The binder covers a mostly helical face of its target, a DUF6922 domain-containing protein from Bacteroidota, where acidic and basic side chains lie among aromatic and aliphatic ones and short stretches of loop form the rim. The binder is an antibody Fv, with heavy-chain residues marked H: and light-chain residues L:, while target residues carry no prefix. Numbering runs sequentially along each chain and follows no antibody scheme. Every structure and outcome here is computed, and none has been measured.

Target sequence: MKNKDENSKKDIQEEKLSPDISLLRSAVFWDTDINKIDWQKQKRAVIQRVFERGNDFERDVITHFYGSETINRILNEL

Starting design: VH: QVQLVQSGSEVKKPGASVTVSCKASGYTFTDKEMHWVRQAPGQGLEWIGWILPINGKTNYGQKFEDRVSMTRETSISTAYMELRSLRSDDTAVYYCLTFAYIGGEYAYYWGQGTLVTVSS VL: DIQMTQSPSTLSASVGDRVTITCRASQTIEGYLAWYQQKPGKAPNILIYKASTLKNGVPARFSGGGSGTEFTLTISGLQPDDFATYYCQQSYDARLTFGQGTKVEIK

The predicted pose of the binder on its target:
């Protein structure tokens, strides 16, 4: 019964460091190494780029990552 | 459960305009773009364009750029597609569709279709 | 735009046959391809997404293959319910495009 060790293995399951980049084409981020994006500090630029140039998979992936409220707020500010 | 319900069939004369509506439920309307596709009788599927409901931005197929307008009313989760200067070869079933992840699966969810008939 | 070309346009087959439909893209779409079945008077129903992933509820006799520019839909042991028109669709680009369709009809 080790998949829920609560002290050292308590996953921070609410916050991931990055989205599932296997569903993100490098072509959307051609000017940036996708493995070096700071997903929290650069969230506005990422959201703008994906909603301007991304496909349906990419928009879904980042919406799940950032959450609908954040997506809507940022897209309405643009 | 994602559901797209479209307005009823239309009969139009050449030169007129038509507007088809698509009411969405089962997801957050402003999170997903809405695509429009048509199918003429006995023909394949033809992409018309899409709208992003949160800000109203659109992207139209080149064939339709000067005749199509896509809008939405977010308060009632409804997208609209207007096609102007109708001609007989615009006779088709018009579909709205959106992309969603449900039950561990990706899919495009389609409206039931709206037949637009353009004849003298 | 990314052009999608299906072959054949029409396919005559018998119940129990193995049939294969081909879809070719004008540029790489990696694995961003879906297959649809459409029956008269109805919207297309998705069978396969991401080239090879069978949607839940779709019979196991349907399978998808390929990547890059060349893709196949295979029906192993054709059933009466499978006589329909089949379309491929790319979603690699935001501007969706479809193959012209393949009608599978009774021989």
């Amino acid at each position: 019964m080790k998949n829920k060790d609560e002290n050292s293995k308590k996953d921070i399951q609410e916050e991931k460091l990055s989205p599932d980049i296997s569903l993100l084409r490098s072509a959307v981020f051609w000017d940036t190494d996708i493995n070096k994006i700071d997903w929290q500090k650069q969230k506005r630029a990422v959201i703008q780029r994906v909603f301007e140039r991304g496909n349906d998979f990419e928009r879904d992936v980042i919406t799940h990552f950032y959450g609908s409220e954040t997506i809507n707020r940022i897209l309405n500010e643009l | 459960q994602v559901q797209l319900v479209q307005s009823g069939s239309e009969v139009k004369k050449p030169g007129a305009s038509v507007t088809v509506s698509c009411k969405a439920s089962g997801y957050t309307f402003t999170d997903k773009e809405m695509h429009w596709v048509r199918q003429a009788p006995g023909q394949g599927l033809e992409w018309i364009g899409w709208i992003l409901p949160i800000n109203g931005k659109t992207n139209y197929g080149q064939k339709f750029e000067d005749r199509v307008s896509m809008t939405r009313e977010t308060s009632i989760s409804t997208a609209y597609m207007e096609l102007r200067s109708l001609r007989s070869d615009d006779t088709a079933v018009y579909y709205c569709l959106t992309f969603a992840y449900i039950g561990g699966e990706y899919a495009y969810y389609w409206g039931q279709g709206t037949l637009v008939t353009v004849s003298s | 735009d990314i052009q999608m070309t299906q072959s054949p346009s029409t396919l005559s087959a018998s119940v129990g046959d193995r049939v294969t439909i081909t879809c070719r893209a004008s540029q790489t779409i990696e694995g961003y391809l879906a297959w649809y079945q459409q029956k008269p008077g109805k919207a297309p129903n998705i069978l396969i997404y991401k080239a090879s992933t069978l949607k839940n509820g779709v019979p196991a006799r349907f399978s998808g293959g390929g990547s890059g520019t060349e893709f196949t839909l295979t029906i192993s042991g054709l059933q009466p319910d499978d006589f329909a028109t089949y379309y491929c669709q790319q979603s690699y680009d935001a501007r969706l495009t479809f193959g012209q369709g393949t009608k599978v009809e009774i021989k």

In the starting model, CDR-H3 lies across the target's Asp56, Phe57, Asp60 and His64. CDR-H1 makes polar contacts with Asp56, Arg59, Asp60 and Ser68, and CDR-H2 reaches Phe51, Asn72, Leu75 and Asn76. The light chain meets Arg25, Asn55 and Phe57. Each candidate carries one substitution and is compared with the working design, the best one found up to that point.

The first candidate, L:Leu96→Tyr, is predicted to be damaging. The original leucine, in CDR-L3, only grazes Asp56, and with tyrosine the complex can no longer be modelled with confidence, so there are no new contacts to interpret. This position usually lies near the junction of the two variable domains, where a larger ring may be hard to accommodate. The leucine stays.

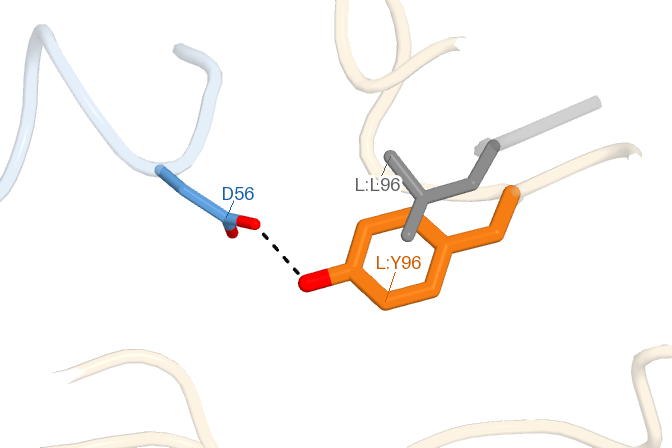
L:Leu96→Tyr beside Asp56, with the old side chain in gray, the new one in orange and target residues in blue. The close-ups each come from a single predicted structure, whose polar contacts are dashed; some don't hold up in repeat predictions, and the text doesn't count them.

H:Tyr101→Arg, in CDR-H3, is predicted to be advantageous. The tyrosine rests against His64, whereas arginine keeps that contact, lies along Asp60 and forms a salt bridge with it. A long side chain with a positive tip suits this spot, since it can cover surface and pair with the carboxylate at once, and that pairing is the likely source of the gain. This candidate becomes the working design.

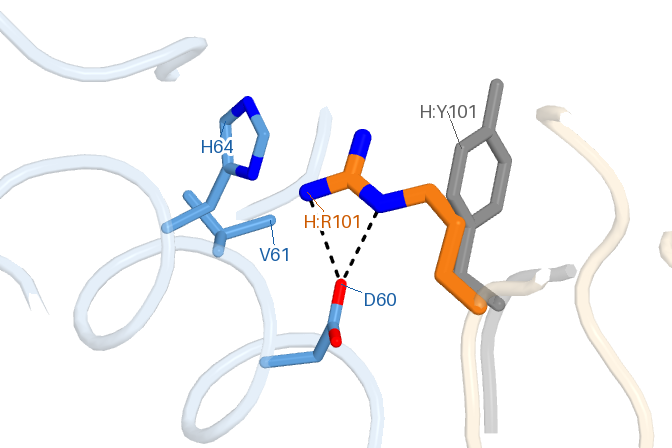
H:Tyr101→Arg with the target's Asp60, Val61 and His64.

For H:Tyr108→Trp, the prediction is severely damaging. This CDR-H3 tyrosine sits against Asp56 and hydrogen-bonds to it, and the tryptophan variant has no reliable placement on the target. Tryptophan is also aromatic and can donate a hydrogen bond, but it is broader and holds its donor in a different place, so it probably cannot reproduce the fit. Tyrosine is retained.

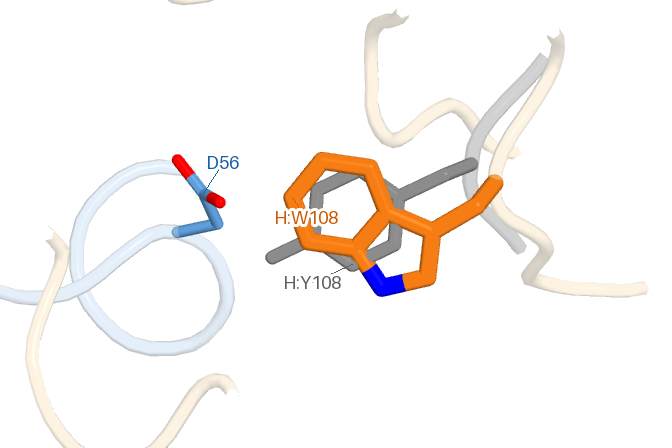
H:Tyr108→Trp near Asp56, with the variant superimposed on the working design's pose.

Nearby in the same loop, H:Tyr106→Leu is predicted to be damaging. In the working design the tyrosine ring lies against Phe57, while with leucine the binding arrangement becomes uncertain. Leucine is hydrophobic but shorter and lacks a flat face, which suggests that hydrophobicity alone is not enough beside Phe57. The substitution is dropped.

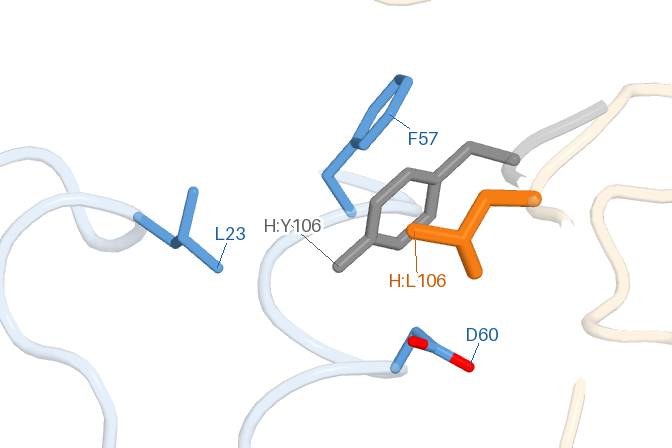
H:Tyr106→Leu with Leu23, Phe57 and Asp60 of the target.

In CDR-L1, L:Tyr32→Trp gives a candidate predicted to be damaging. The tyrosine touches Phe57 and, at this stage, hydrogen-bonds to the backbone of Leu23. No trustworthy complex emerges with tryptophan. The larger ring may crowd the space between Phe57 and the target segment around Leu23, though an uncertain model cannot establish that. The working design is unchanged.

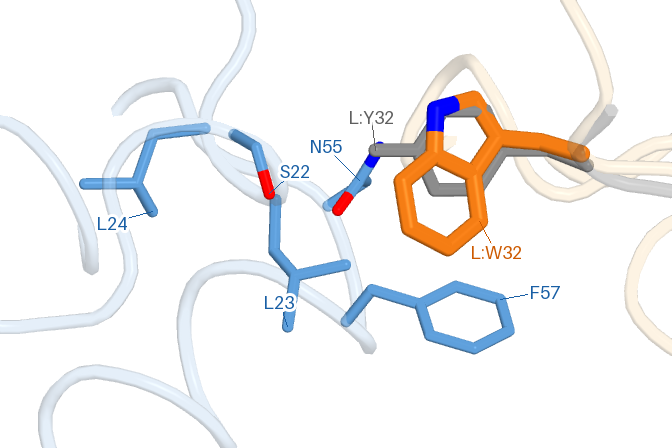
L:Tyr32→Trp among the target's Ser22, Leu23, Leu24, Asn55 and Phe57.

H:Tyr106→Trp is predicted to be advantageous. Where tyrosine contacts Phe57, tryptophan spans Leu23, Phe57 and Asp60 and also hydrogen-bonds to Asp60. An indole seems well matched to this mixed patch, offering a broad face to the hydrophobic residues and an NH to the acid. Together with the leucine result, this points to a preference for a large aromatic side chain.

The rest of the interface adjusts too. H:Asp31 gains contact with Ile71 and Asn72, including a hydrogen bond to the latter, and L:Tyr32 loses its bond to the Leu23 backbone, so the benefit may not be entirely local. The working design now carries H:Tyr101→Arg + H:Tyr106→Trp.

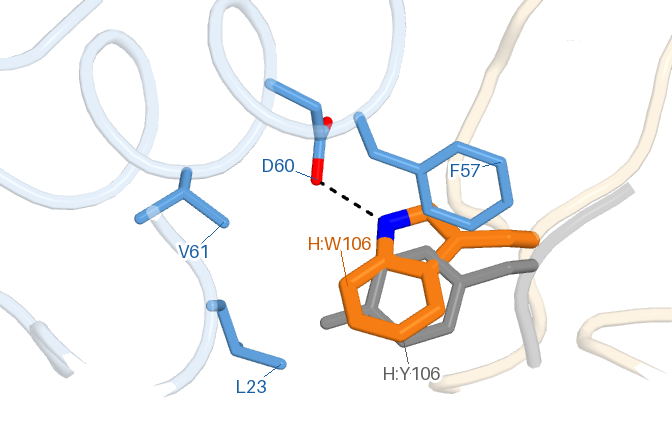
H:Tyr106→Trp with the target's Leu23, Phe57, Asp60 and Val61.

The next substitution, H:Arg101→Leu, is predicted to be strongly damaging. Arginine here lies against Asp60 and makes its salt bridge, while leucine contacts His64 instead and has nothing to offer the carboxylate. H:Asp31 also slips from its close fit with Ile71 and Asn72. Nonpolar contact with His64 appears to be a poor exchange for the charge pair, and arginine stays.

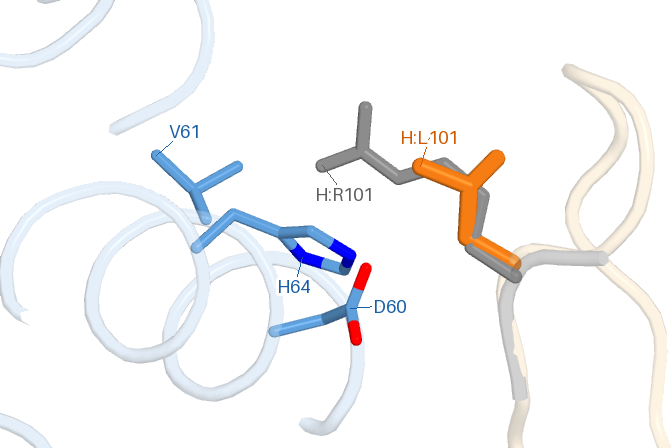
H:Arg101→Leu beside Asp60, Val61 and His64.

With H:Phe99→Leu, the predicted effect is heavily damaging. This CDR-H3 phenylalanine covers Asp56, Phe57 and Asp60, in the middle of the site. Leucine keeps the first two but no longer reaches Asp60, and H:Asp31 loses its contacts with Ile71 and Asn72, hydrogen bond included. The full ring probably helps seat the Fv against the helix, so that trimming it is felt at the edge of the interface as well. Phenylalanine is kept.

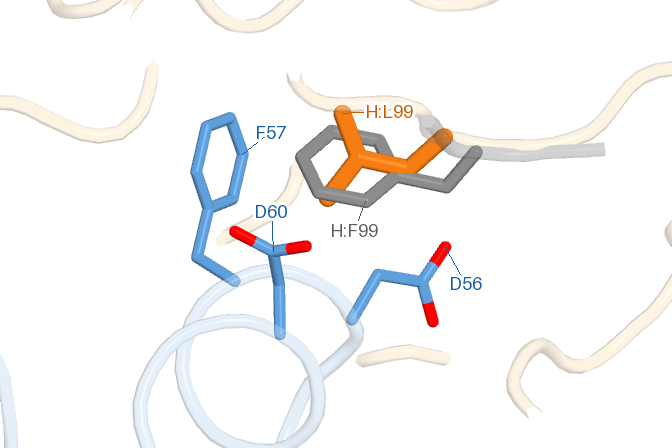
H:Phe99→Leu against the target's Asp56, Phe57 and Asp60.

H:Tyr108→Asp is predicted to be very damaging. The tyrosine's ring contact and hydrogen bond with Asp56 give way to a complex that cannot be placed with any assurance. Aspartate is much shorter and would bring a negative charge toward another carboxylate, and either feature could account for the result. The candidate is set aside.

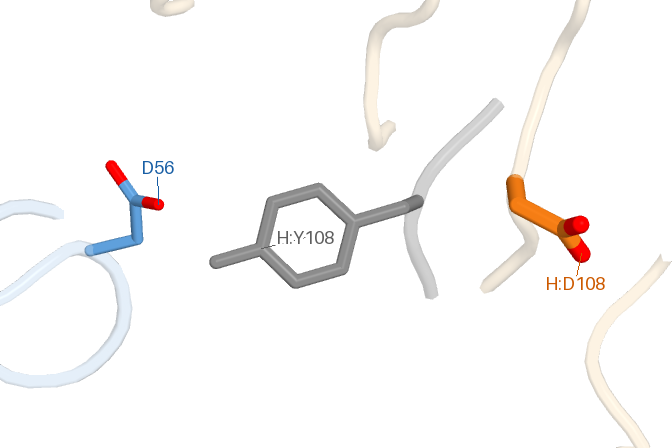
H:Tyr108→Asp near Asp56, with the variant overlaid on the pose of the working design.

The opposite charge at that position, H:Tyr108→Arg, is predicted to be severely damaging. Arginine does form a salt bridge with Asp56, replacing the tyrosine's hydrogen bond and close packing. Elsewhere H:Arg101 gains contact and a hydrogen bond with His64, while H:Asp31 loses Ile71. These contacts do not explain so large a loss. Since tryptophan, aspartate and arginine all fare badly, the likely requirement is tyrosine's particular shape and hydroxyl position, for which a complementary charge is no substitute. Tyrosine stays.

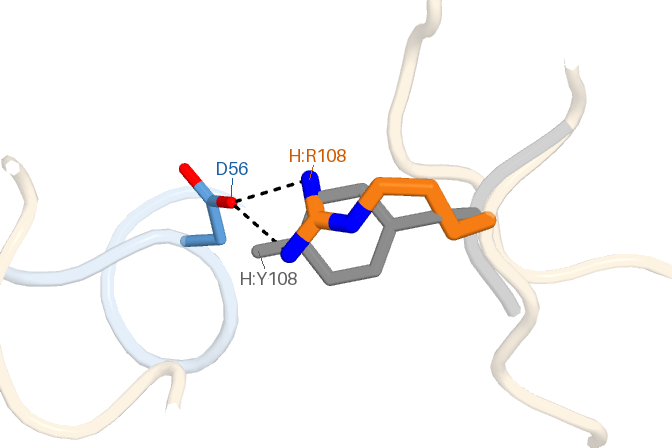
H:Tyr108→Arg next to the target's Asp56.

Prediction rates H:Phe99→Arg as strongly damaging. The phenylalanine's contacts with Asp56, Phe57 and Asp60 are lost to an arrangement too uncertain to read. Although the two aspartates might seem to invite a positive charge, a flexible, charged side chain is probably a poor filler for this central space. As with leucine, the simplest inference is that the ring matters, and it is retained.

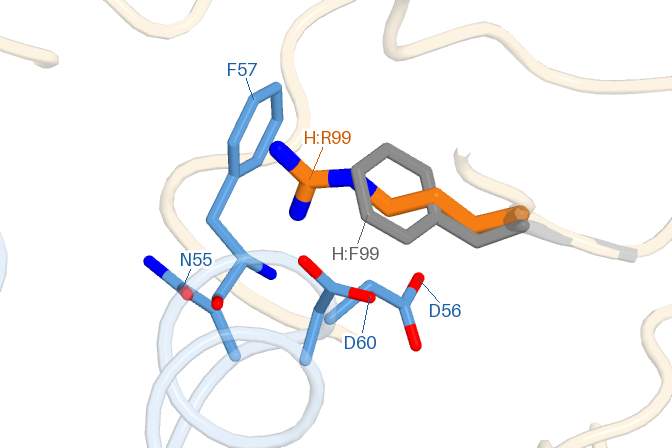
H:Phe99→Arg with Asn55, Asp56, Phe57 and Asp60, the variant superimposed on the working design's pose.

H:Arg101→Tyr, which restores the starting residue with H:Trp106 now present, is predicted to be damaging. The salt bridge and close contact with Asp60 dwindle to a glancing touch, and H:Asp31 loses Ile71. The penalty is smaller than with leucine, but both neutral side chains fall short of arginine, supporting the idea that pairing with Asp60 is what this position contributes. The working design keeps arginine.

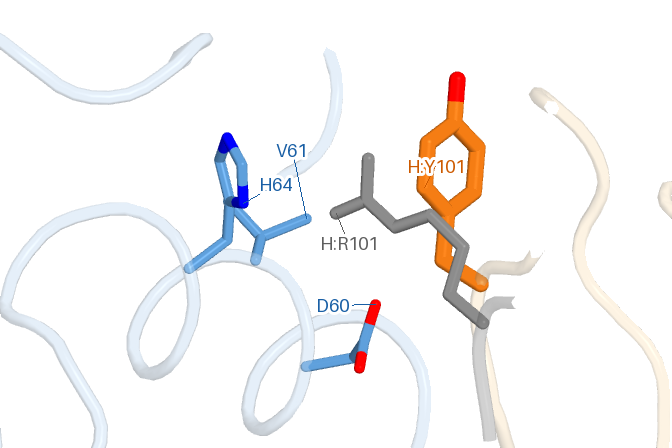
H:Arg101→Tyr with the target's Asp60, Val61 and His64.

In CDR-H1, H:Thr30→Val is predicted to be tolerated, with essentially no change. Threonine hydrogen-bonds to Asn72, and valine, similar in shape but without the hydroxyl, only brushes it. H:Asp31 loses its contacts with Ile71 and Asn72, while H:Arg101 picks up His64. These peripheral bonds therefore seem dispensable, which also cautions against blaming the earlier losses on H:Asp31. With nothing gained, threonine stays.

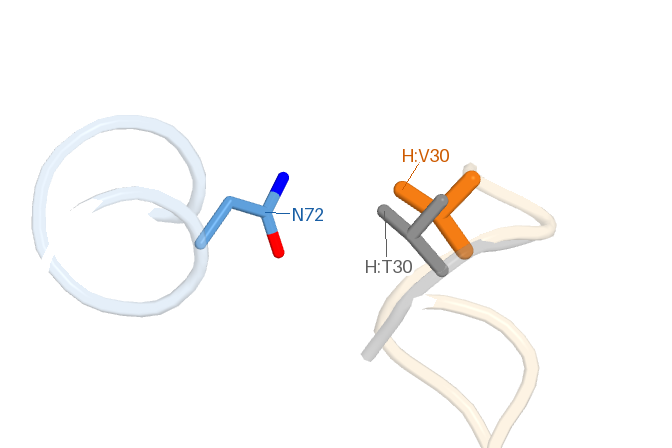
H:Thr30→Val beside the target's Asn72.

The predicted effect of L:Asp93→Glu, in CDR-L3, is neutral. Aspartate makes only marginal contact with Asn55, and the longer glutamate skims both Asn55 and Arg25 without forming a salt bridge. H:Arg101 again gains contact with His64. The charge is conserved and the side chain remains at the fringe, which probably explains why it matters so little. The substitution is not carried forward.

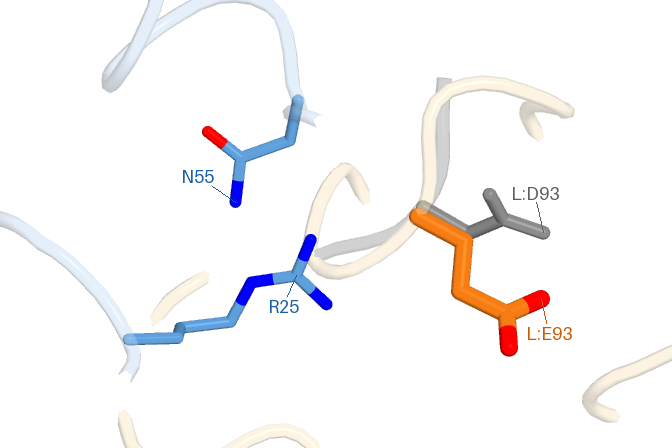
L:Asp93→Glu near Arg25 and Asn55 of the target.

L:Tyr32→Phe is predicted to be tolerated, leaving the design about where it was. Both rings lie against Phe57, and the only gain elsewhere is the contact of H:Arg101 with His64. The tyrosine's bond to the Leu23 backbone has been absent since H:Trp106 came in, so removing the hydroxyl presumably costs little. Set beside the earlier tryptophan result, this suggests that ring size is the more important property here. The working design retains tyrosine.

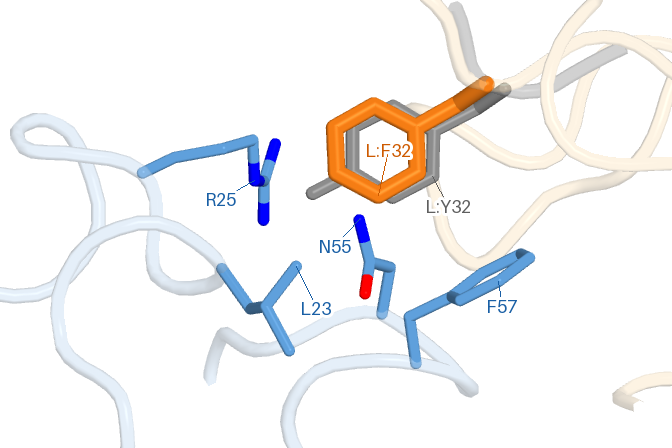
L:Tyr32→Phe with the target's Leu23, Arg25, Asn55 and Phe57.

H:Glu33→Phe, in CDR-H1, is predicted to be highly advantageous. Glutamate lies against Arg59 and forms a salt bridge with it, but also sits close to the like charge of Asp56. Phenylalanine keeps the contact with Arg59 and removes both charge interactions. H:Arg101 gains contact with His64, and H:Lys32 loses its salt bridge to Asp60.

The design thus improves while giving up salt bridges. Plausibly, relieving the repulsion with Asp56 and no longer having to strip water from a carboxylate outweigh those losses, and an aromatic ring is a good partner for an arginine side chain. This one variant cannot separate those effects. It becomes the working design.

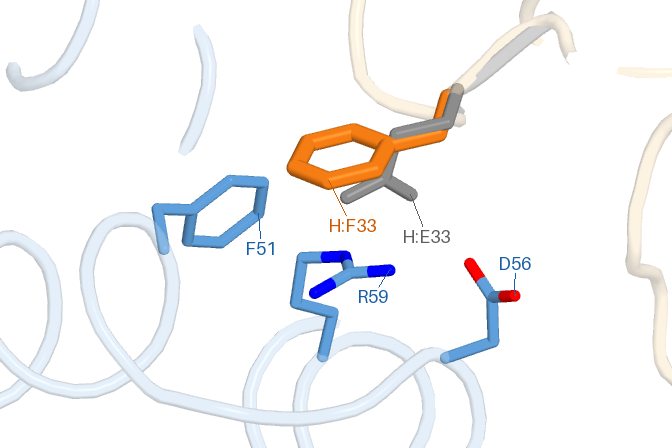
H:Glu33→Phe with the target's Phe51, Asp56 and Arg59.

The best design overall is H:Glu33→Phe + H:Tyr101→Arg + H:Tyr106→Trp, with the light chain unaltered. Its interface is modelled confidently, and it is predicted to bind far better than the starting design.

Final design: VH: QVQLVQSGSEVKKPGASVTVSCKASGYTFTDKFMHWVRQAPGQGLEWIGWILPINGKTNYGQKFEDRVSMTRETSISTAYMELRSLRSDDTAVYYCLTFARIGGEWAYYWGQGTLVTVSS VL: DIQMTQSPSTLSASVGDRVTITCRASQTIEGYLAWYQQKPGKAPNILIYKASTLKNGVPARFSGGGSGTEFTLTISGLQPDDFATYYCQQSYDARLTFGQGTKVEIK

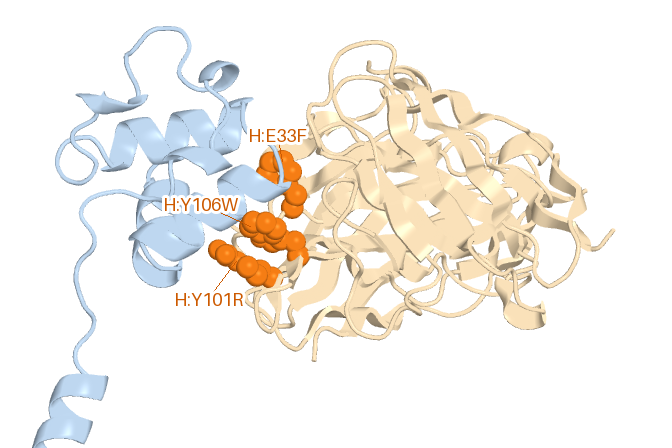
The whole final complex, with the target in pale blue, the binder in pale orange and the side chains that differ from the start as orange spheres.

For this target, the predictions favor close aromatic coverage of the helical stretch from Asp56 to Asp60, with polar groups placed precisely around it. They favor phenylalanine at H:99 over Asp56, Phe57 and Asp60, and tyrosine at H:108 to hydrogen-bond to Asp56. H:106 does best with tryptophan, which joins Leu23 and Phe57 to a hydrogen bond with Asp60. H:101 does best with arginine, paired with Asp60, and H:33 with an uncharged ring against Arg59. At L:32, either tyrosine or phenylalanine serves beside Phe57, while the peripheral H:30 and L:93 accept conservative changes. The contacts of H:His35, H:Leu52, H:Ile54, L:Lys50 and L:Tyr92 are present in both the starting and final models but are untested.

The same predictions argue against acidic side chains near Asp56, leucine in place of the CDR-H3 aromatics or arginine, and extra bulk at H:108, L:32 or L:96. They also discourage adding positive charge simply because an aspartate is nearby: arginine helps at H:101 but is damaging at H:99 and H:108, where the fit of the ring appears to count for more.